The target is an IraD/Gp25-like domain-containing protein, possibly one domain of a longer chain.

Target sequence: MMGVNAENGKSLSGRAHLRQSIRDILTTPLGSRVLRRDYGSRLPRLVDAPLNHETQIEFYAATAEALAKWEPRFRLEKVQVDRSGSGRIVLELTGVYLPDGKPIHMDGILG

The binder is an antibody Fv, a heavy chain variable domain paired with a light chain variable domain.

Starting binder sequence: VH: DVQLQESGPSLVKPSQTLSLTCSVTGDSIDRGYWSWIRKFPGNRLEYMGYVLDDDVTYYNPSLKSRISITRDTSKNQYYLDLNSVTTEDTATYYCANENLFYWGQGTLVTVSA VL: DIVLTQSPATLSVTPGNSVSLSCRASQSVNFLFHWYQQKSHESPRLLIKYIALRASGIPSRFSGSGSGTDFTLSINSVETEDFGMYFCQQGPRLPLTFGGGTKLEIK

Co-folded model of the target and the binder:
Amino acid sequence: MMGVNAENGKSLSGRAHLRQSIRDILTTPLGSRVLRRDYGSRLPRLVDAPLNHETQIEFYAATAEALAKWEPRFRLEKVQVDRSGSGRIVLELTGVYLPDGKPIHMDGILG
Amino acid sequence: DVQLQESGPSLVKPSQTLSLTCSVTGDSIDRGYWSWIRKFPGNRLEYMGYVLDDDVTYYNPSLKSRISITRDTSKNQYYLDLNSVTTEDTATYYCANENLFYWGQGTLVTVSA
Amino acid sequence: DIVLTQSPATLSVTPGNSVSLSCRASQSVNFLFHWYQQKSHESPRLLIKYIALRASGIPSRFSGSGSGTDFTLSINSVETEDFGMYFCQQGPRLPLTFGGGTKLEIK
Repeated sequence: MMGVNAENGKSLSGRAHLRQSIRDILTTPLGSRVLRRDYGSRLPRLVDAPLNHETQIEFYAATAEALAKWEPRFRLEKVQVDRSGSGRIVLELTGVYLPDGKPIHMDGILG
Repeated sequence: DVQLQESGPSLVKPSQTLSLTCSVTGDSIDRGYWSWIRKFPGNRLEYMGYVLDDDVTYYNPSLKSRISITRDTSKNQYYLDLNSVTTEDTATYYCANENLFYWGQGTLVTVSA
Repeated sequence: DIVLTQSPATLSVTPGNSVSLSCRASQSVNFLFHWYQQKSHESPRLLIKYIALRASGIPSRFSGSGSGTDFTLSINSVETEDFGMYFCQQGPRLPLTFGGGTKLEIK
């Protein structure tokens, strides 16, 4: 059960908060927050781009740069990007939560 | 843009502590992690570690317990202390931001009797 | 630690010719892979981020490619200002690691 870890209850709370933070950053369009116009990512504006080798690099860079800026406690190791049959962006992230050094995997993030 | 600048002594005697300061302008160090890297003679680069929010740190295992990285957010500075230095710690020391896209100018520290 | 092995150690080239520099990782680094240039008495300068994206202000004669463990920096029509050291760097795996460098020098 991923949500319960008796070894470090604070770590579980921190990782649940981290997952929410990551989803919020990646799905928030740049310029959409009145008080933090630079908060978010370029990913929502890329949703209509064709998915090919060149655009995959752009998705990867948009993901990495947004998280480095807004959630530096997460060290991104891998991104997999795909487009579902409905045309939605599907991201799969793997990385490390730096305060505890433990791996985190996230999927189903949509732009 | 972010600018980083190292300062500290250029000569340190063996067994002493090497202490350096990184002064940051153009960004606040109170968020994110802030790194130290060194370049040995012969062009080998070694990532030394970082300090993060709430003073969480990472240290390269190669430096074991000799390294300490701290910060003072009121001065927008962070610091490197490397204890018990030997001549093998002679290197150019750099500070850098979290993704290593911005580096300081570097400061050469020579460890010599 | 992820070991990055750069080859060749030294490349001698006549300005105007094109070169490729190689970097091989001991394990996959996905897209979190960057190239730096360092000239004498300067700090490292970011050239290529995320395998293939030129950093701001980098001339189009620089390009990057590769995947997984094998990466290449290409310089079309080398100019005299391009001589210096080139380092590759792997992204988020701690400790962050660098290649041993390739020295690009005039032939």

Binder residues carry the prefix H: or L: for their chain, and residues without a prefix belong to the target. Numbering runs sequentially along each chain and follows no antibody scheme. All the structures and effects described here are computed by a structure prediction model, and no experiment has confirmed them.

The site combines a helical face (I57, Y60, A61, A64, E65, A68), a strand (R75 to V79) and loop residues such as R73 and L98. It is greasy in the middle and charged around the edges. In the starting model the light chain does most of the work. L:F31 in CDR-L1 fills a pocket formed by Y60, A64, L76 and V79, L:Y50 lies against A61, A64 and E65, and L:L53 covers I57. L:K49 pairs with E65, and L:R93 with E77. The heavy chain reaches the loops, with H:Y33 and H:Y50 on L98 and H:L52 on R73.

Each candidate below modifies the parent sequence, meaning the best design so far.

### Candidate 1: L:L96D

This substitution lies in CDR-L3. Once L:L96D is in the sequence, affinity is predicted to be higher. In the parent sequence, L:L96 has no steady contact with the target. The aspartate that replaces it forms a salt bridge with R75. The backbone hydrogen bond from L:P92 to R75 disappears, while H:L52 gains contact with P72. A likely reason for the gain is charge: an acid answers a basic residue that leucine could not satisfy. L:D96 joins the parent sequence.

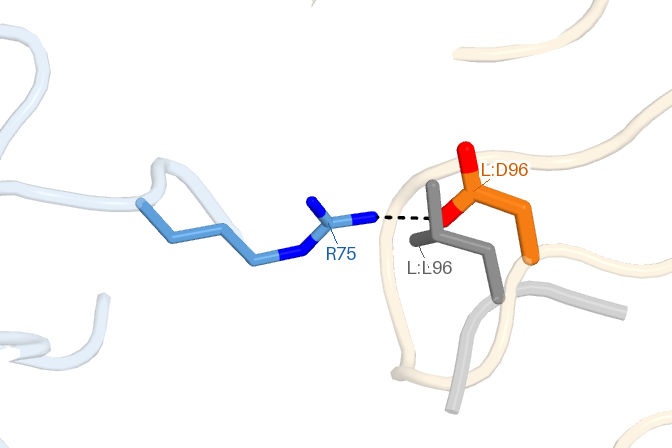
Close-up of L:L96D near target R75, with the old side chain in gray, the new one in orange and the target in blue. Only one of the repeated predictions is pictured each time, with dashes for its possible hydrogen bonds; the description keeps to bonds found in a majority of the models.

### Candidate 2: L:P92R

Position 92 is also in CDR-L3, close to the strand. With L:P92R, the association of this binder with the target seems, by prediction, to improve. L:P92 only rests against E77. L:R92 keeps that contact and adds two hydrogen bonds, one from its own backbone to R75 and one from its side chain to the backbone of E77. L:R93 also packs more closely on E77. Arginine is long, polar and positively charged, which probably suits a strand edge that presents an acid. L:R92 is carried forward.

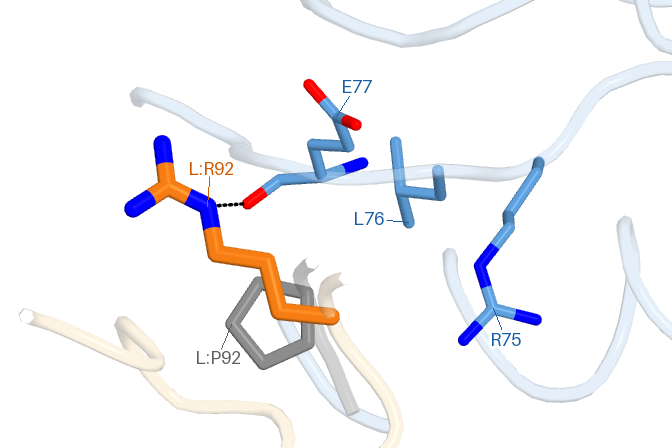
Close-up of L:P92R beside target residues R75, L76 and E77.

### Candidate 3: H:L52F, L:R92F and L:R93K

One substitution is in CDR-H2 and two are in CDR-L3. The model says that H:L52F, L:R92F and L:R93K together weaken the predicted interface with the target. L:F92 keeps the backbone hydrogen bond to R75 and the packing on E77, but loses the side-chain bond to the backbone of E77. L:K93 gives up the salt bridge with E77 and only grazes R75. H:F52 holds P72 but leaves R73 and L98, and H:Y33 and H:Y50 leave L98 too. A new salt bridge from H:D27 to K69 does not make up the difference. Lost polar and charged contacts around E77 may explain part of the decline, but the three changes cannot be separated. The parent sequence stays as it was.

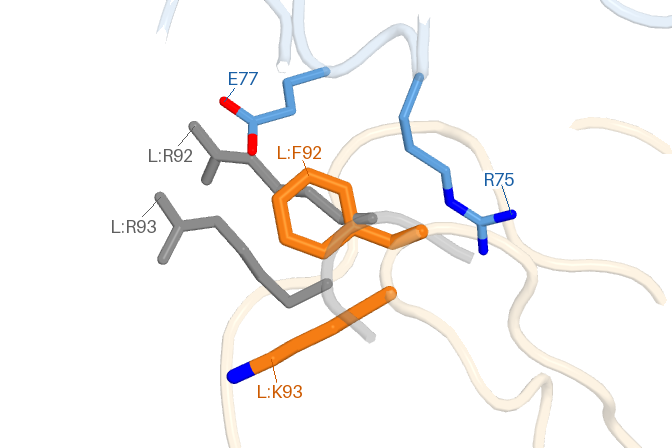
Close-up of L:R92F and L:R93K near target residues R75 and E77.

### Candidate 4: H:Y33L, H:E98L and H:N99Q

These three substitutions fall in CDR-H1 and CDR-H3. Once H:Y33L, H:E98L and H:N99Q are in the sequence, affinity is predicted to be higher. H:L33 still packs on L98, as the tyrosine did. H:E98 has only a faint contact with A68 and K69, and H:L98 has no steady one. H:Q99 now reaches A68, where H:N99 touched nothing. Nearby, H:L100 also meets A68, H:R31 meets P72 and H:D53 meets R73, while H:Y50 loses L98. The broader heavy chain contact is a plausible reason for the gain, though no single substitution can claim it. All three enter the parent sequence.

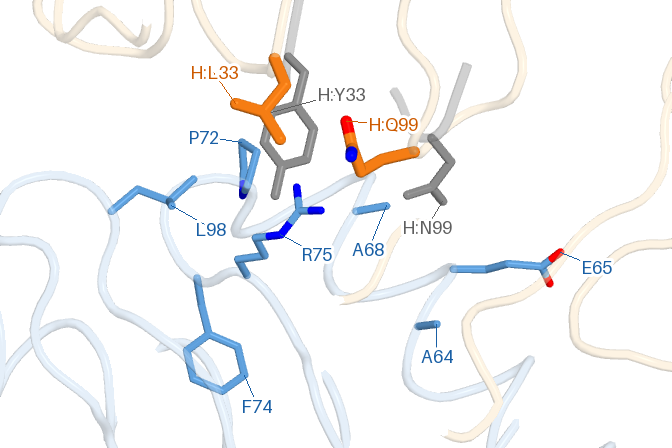
Close-up of H:Y33L and H:N99Q near target residues A64, E65, A68, P72, F74, R75 and L98.

### Candidate 5: H:Y50I

H:Y50 sits in CDR-H2. With H:Y50I, the association of this binder with the target seems to hold, as far as the prediction shows. The tyrosine now has only a marginal contact with L98, and the isoleucine has none that lasts. H:D53 gains a salt bridge with R73, while H:L52 loses P72. The aromatic ring was contributing little here, so its removal probably costs little. H:Y50 remains in the parent sequence.

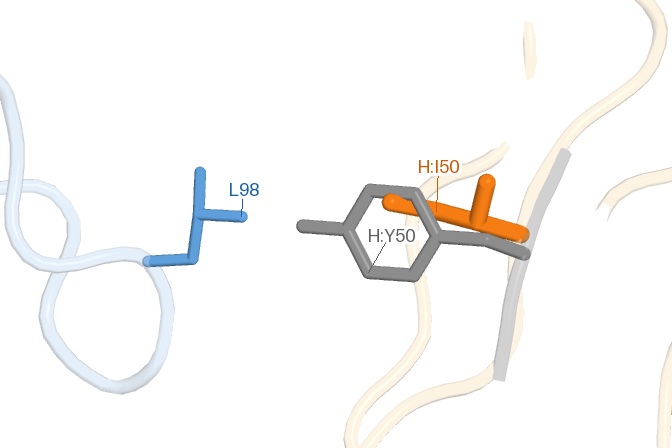
Close-up of H:Y50I near target residue L98.

### Candidate 6: L:N30I

This position is in CDR-L1, facing K78. The model says L:N30I leaves the predicted interface with the target essentially intact. Asparagine and isoleucine both pack on K78, and no other contact shifts. One polar and one greasy side chain can apparently lie along the same lysine equally well. The parent sequence keeps L:N30.

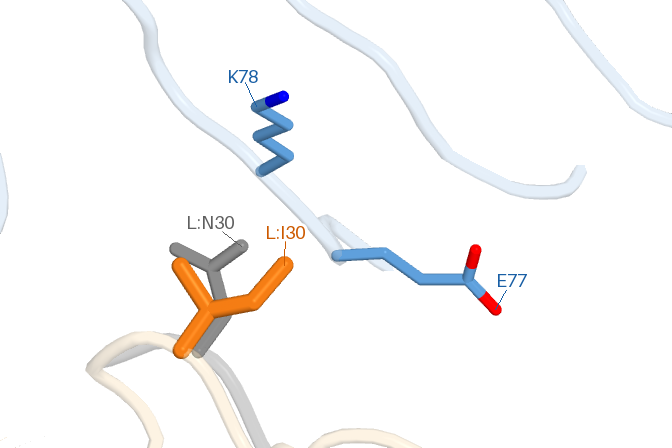
Close-up of L:N30I near target residues E77 and K78.

### Candidate 7: H:R31L, L:L53T and L:L94Y

The substitutions here are spread over CDR-H1, CDR-L2 and CDR-L3. Once H:R31L, L:L53T and L:L94Y are in the sequence, affinity is predicted to be lower. H:L31 holds P72 but no longer reaches W70. L:T53 only brushes I57, which L:L53 covered, although neighbouring L:A52 picks up some of that contact. L:Y94 keeps its packing on R75 and adds a hydrogen bond. Elsewhere, L:Y50 loses E65, H:L52 loses P72 and H:D53 loses R73. Threonine is smaller and more polar than leucine, so weaker cover over I57 may contribute, but the bundle hides each share. None of the three is kept.

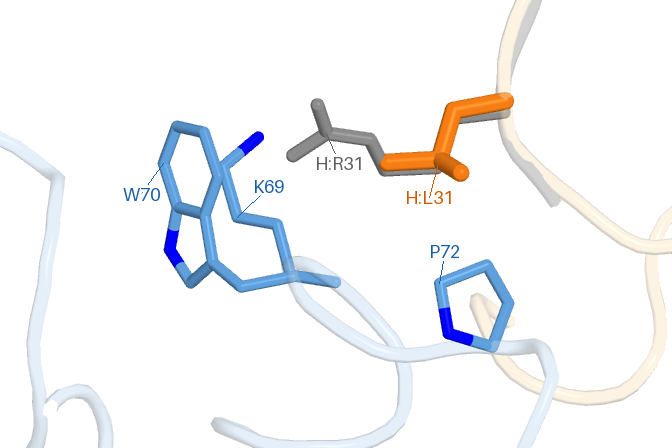
Close-up of H:R31L near target residues K69, W70 and P72.

### Candidate 8: H:G32S

H:G32 lies in CDR-H1, at the margin of P72. With H:G32S, the association of this binder with the target seems to hold in the prediction. Glycine and serine both touch P72 only lightly. Around them, H:Y50 regains L98, while H:R31 loses W70 and P72 and H:L33 loses L98. The contacts listed would suggest a decline, and they do not explain why none is predicted. The glycine stays.

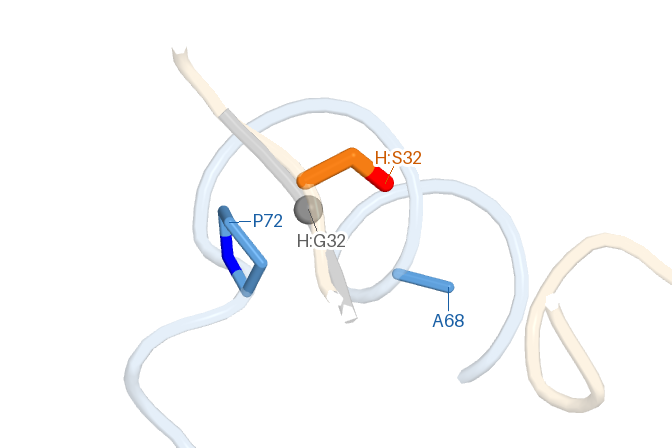
Close-up of H:G32S near target residues A68 and P72.

### Candidate 9: H:D53G

This CDR-H2 residue faces R73. The model says H:D53G leaves the predicted interface with the target about as strong as before. The aspartate packs on R73, and the glycine, having no side chain, makes no steady contact. H:R31 also comes near R36, a like charge. The contact with R73 therefore seems to be worth little in this setting. H:D53 is retained.

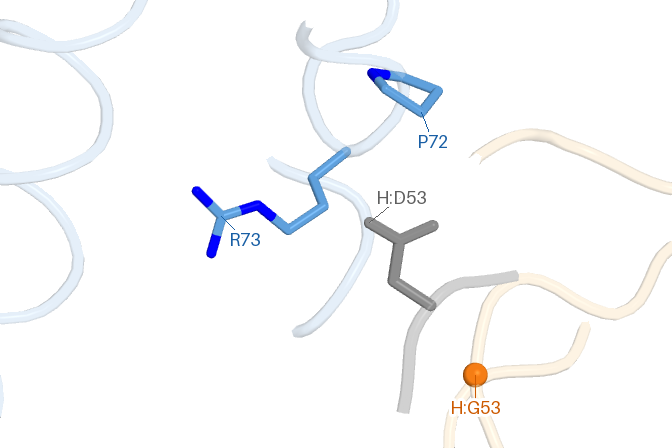
Close-up of H:D53G near target residues P72 and R73.

### Candidate 10: L:N30G

Here the CDR-L1 position facing K78 loses its side chain. Once L:N30G is in the sequence, affinity is predicted to be nearly unchanged. The packing of L:N30 on K78 disappears and nothing replaces it. With isoleucine also neutral here, the likely reading is that contact with K78 adds little. The parent sequence is not altered.

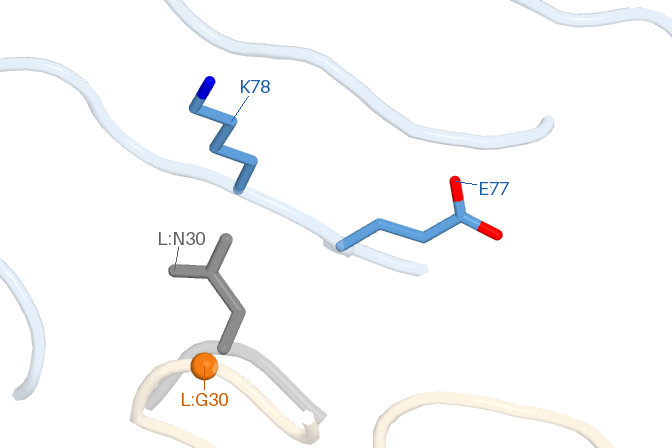
Close-up of L:N30G near target residues E77 and K78.

### Candidate 11: L:L32M

L:L32 is in CDR-L1, next to the deeply placed L:F31. With L:L32M, the association of this binder with the target seems to hold, again by prediction. L:L32 packs on E77, whereas L:M32 turns to A64. L:F31 loses its contacts with A64 and K78. Both side chains are greasy and of similar size, so one contact may simply stand in for another. L:L32 stays in place.

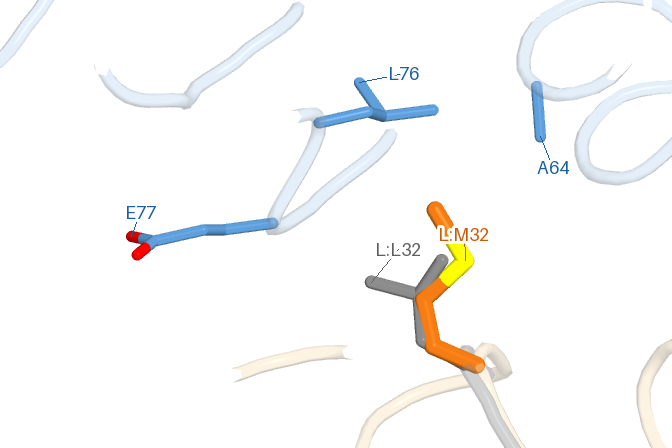
Close-up of L:L32M near target residues A64, L76 and E77.

### Candidate 12: L:L32I

The same position now receives a branched side chain. The model says L:L32I leaves the predicted interface with the target much as it was. Isoleucine packs on E77 just as leucine does, and no other contact changes. The two have the same size and greasy character, which fits the flat result. Leucine is kept.

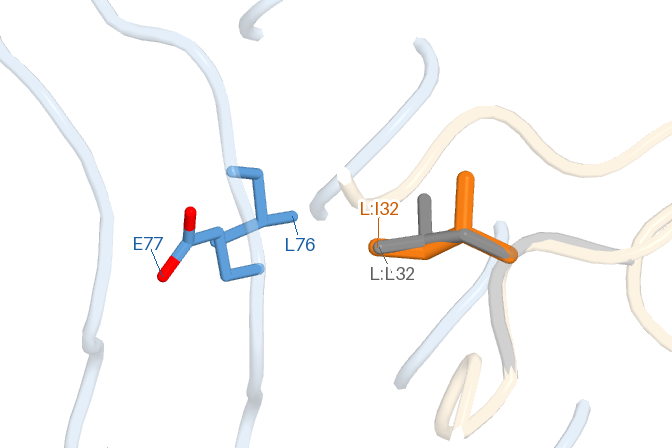
Close-up of L:L32I near target residues L76 and E77.

### Candidate 13: L:R93H

L:R93, in CDR-L3, forms a salt bridge with E77. Once L:R93H is in the sequence, affinity is predicted to be about the same. Histidine still packs on E77 and replaces the salt bridge with a hydrogen bond. A polar partner for the acid is preserved, which may be enough while L:R92 also holds E77. L:R93 remains.

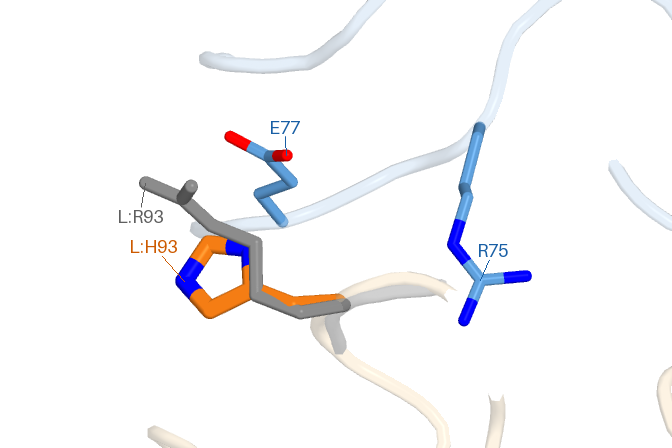
Close-up of L:R93H near target residues R75 and E77.

### Candidate 14: H:L33F, H:D53E and L:D96L

Two heavy chain substitutions accompany a return to leucine at L:96. With H:L33F, H:D53E and L:D96L, the association of this binder with the target seems to deteriorate sharply in the prediction. The heavy chain contacts do not show why: H:F33 keeps L98 and adds P72, and H:E53 keeps R73 and adds a salt bridge. L:L96, however, makes no steady contact, so the salt bridge from L:D96 to R75 is gone. That loss is the likeliest cause, in keeping with the first candidate, but the grouping leaves room for doubt. The parent sequence stands.

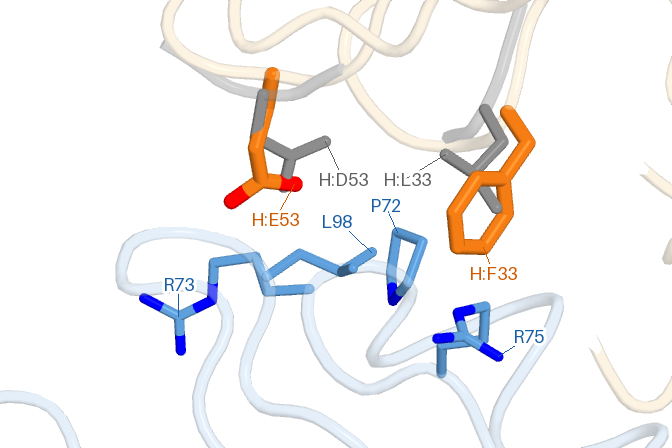
Close-up of H:L33F and H:D53E near target residues P72, R73, R75 and L98.

### Candidate 15: L:N30D

An acid now faces K78 from CDR-L1. The model says L:N30D leaves the predicted interface with the target unchanged, or nearly so. L:D30 keeps the packing on K78 and adds a salt bridge. The opposite charges match, yet the extra contact brings no clear benefit, perhaps because this lysine sits at the margin. L:N30 is retained.

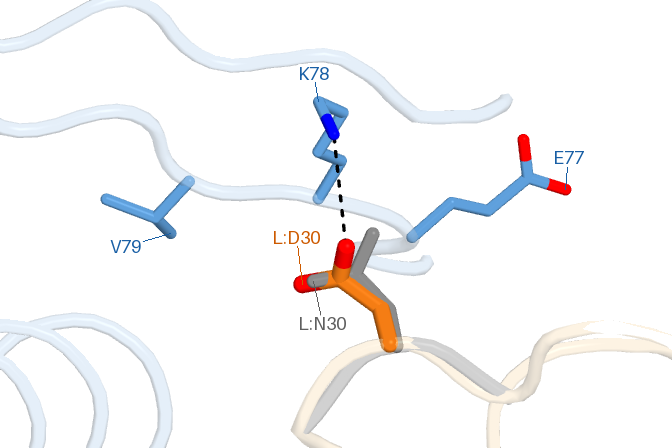
Close-up of L:N30D near target residues E77, K78 and V79.

### The final design

The best design overall is the parent sequence as it stood after the fourth candidate, with L:L96D, L:P92R, H:Y33L, H:E98L and H:N99Q. It is predicted to bind far better than the starting binder, and its modelled interface is confident.

Final binder sequence: VH: DVQLQESGPSLVKPSQTLSLTCSVTGDSIDRGLWSWIRKFPGNRLEYMGYVLDDDVTYYNPSLKSRISITRDTSKNQYYLDLNSVTTEDTATYYCANLQLFYWGQGTLVTVSA VL: DIVLTQSPATLSVTPGNSVSLSCRASQSVNFLFHWYQQKSHESPRLLIKYIALRASGIPSRFSGSGSGTDFTLSINSVETEDFGMYFCQQGRRLPDTFGGGTKLEIK

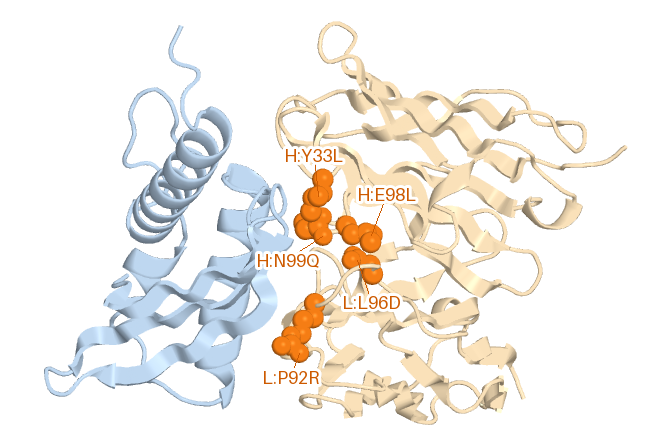
The whole final complex, with the target in pale blue, the binder in pale orange and the side chains that differ from the start as orange spheres.

### What this target wants from a binder

The predictions favor a light chain that answers the charges on the strand. L:96 wants an acid for R75; leucine there leaves that charge unmet. L:92 does better with arginine than with proline, and phenylalanine appears only in a losing group. L:93 needs a polar or basic partner for E77: arginine and histidine serve equally, while lysine's part in a loss is unresolved.

The greasy centre is held by L:F31 and L:Y50, with L:K49 pairing with E65, though none of these was varied. Leucine at L:53 covers I57, and threonine is a doubtful replacement. At L:32, leucine, isoleucine and methionine are interchangeable.

On the heavy chain, leucine at H:33 and glutamine at H:99 belong to a winning group, but their separate worth is unknown. Little is gained by reworking L:30, where four different side chains perform alike, or by the single changes tried at H:32, H:50 and H:53. The main thing to avoid is giving up a charged or polar partner to R75 or E77 for a greasy side chain.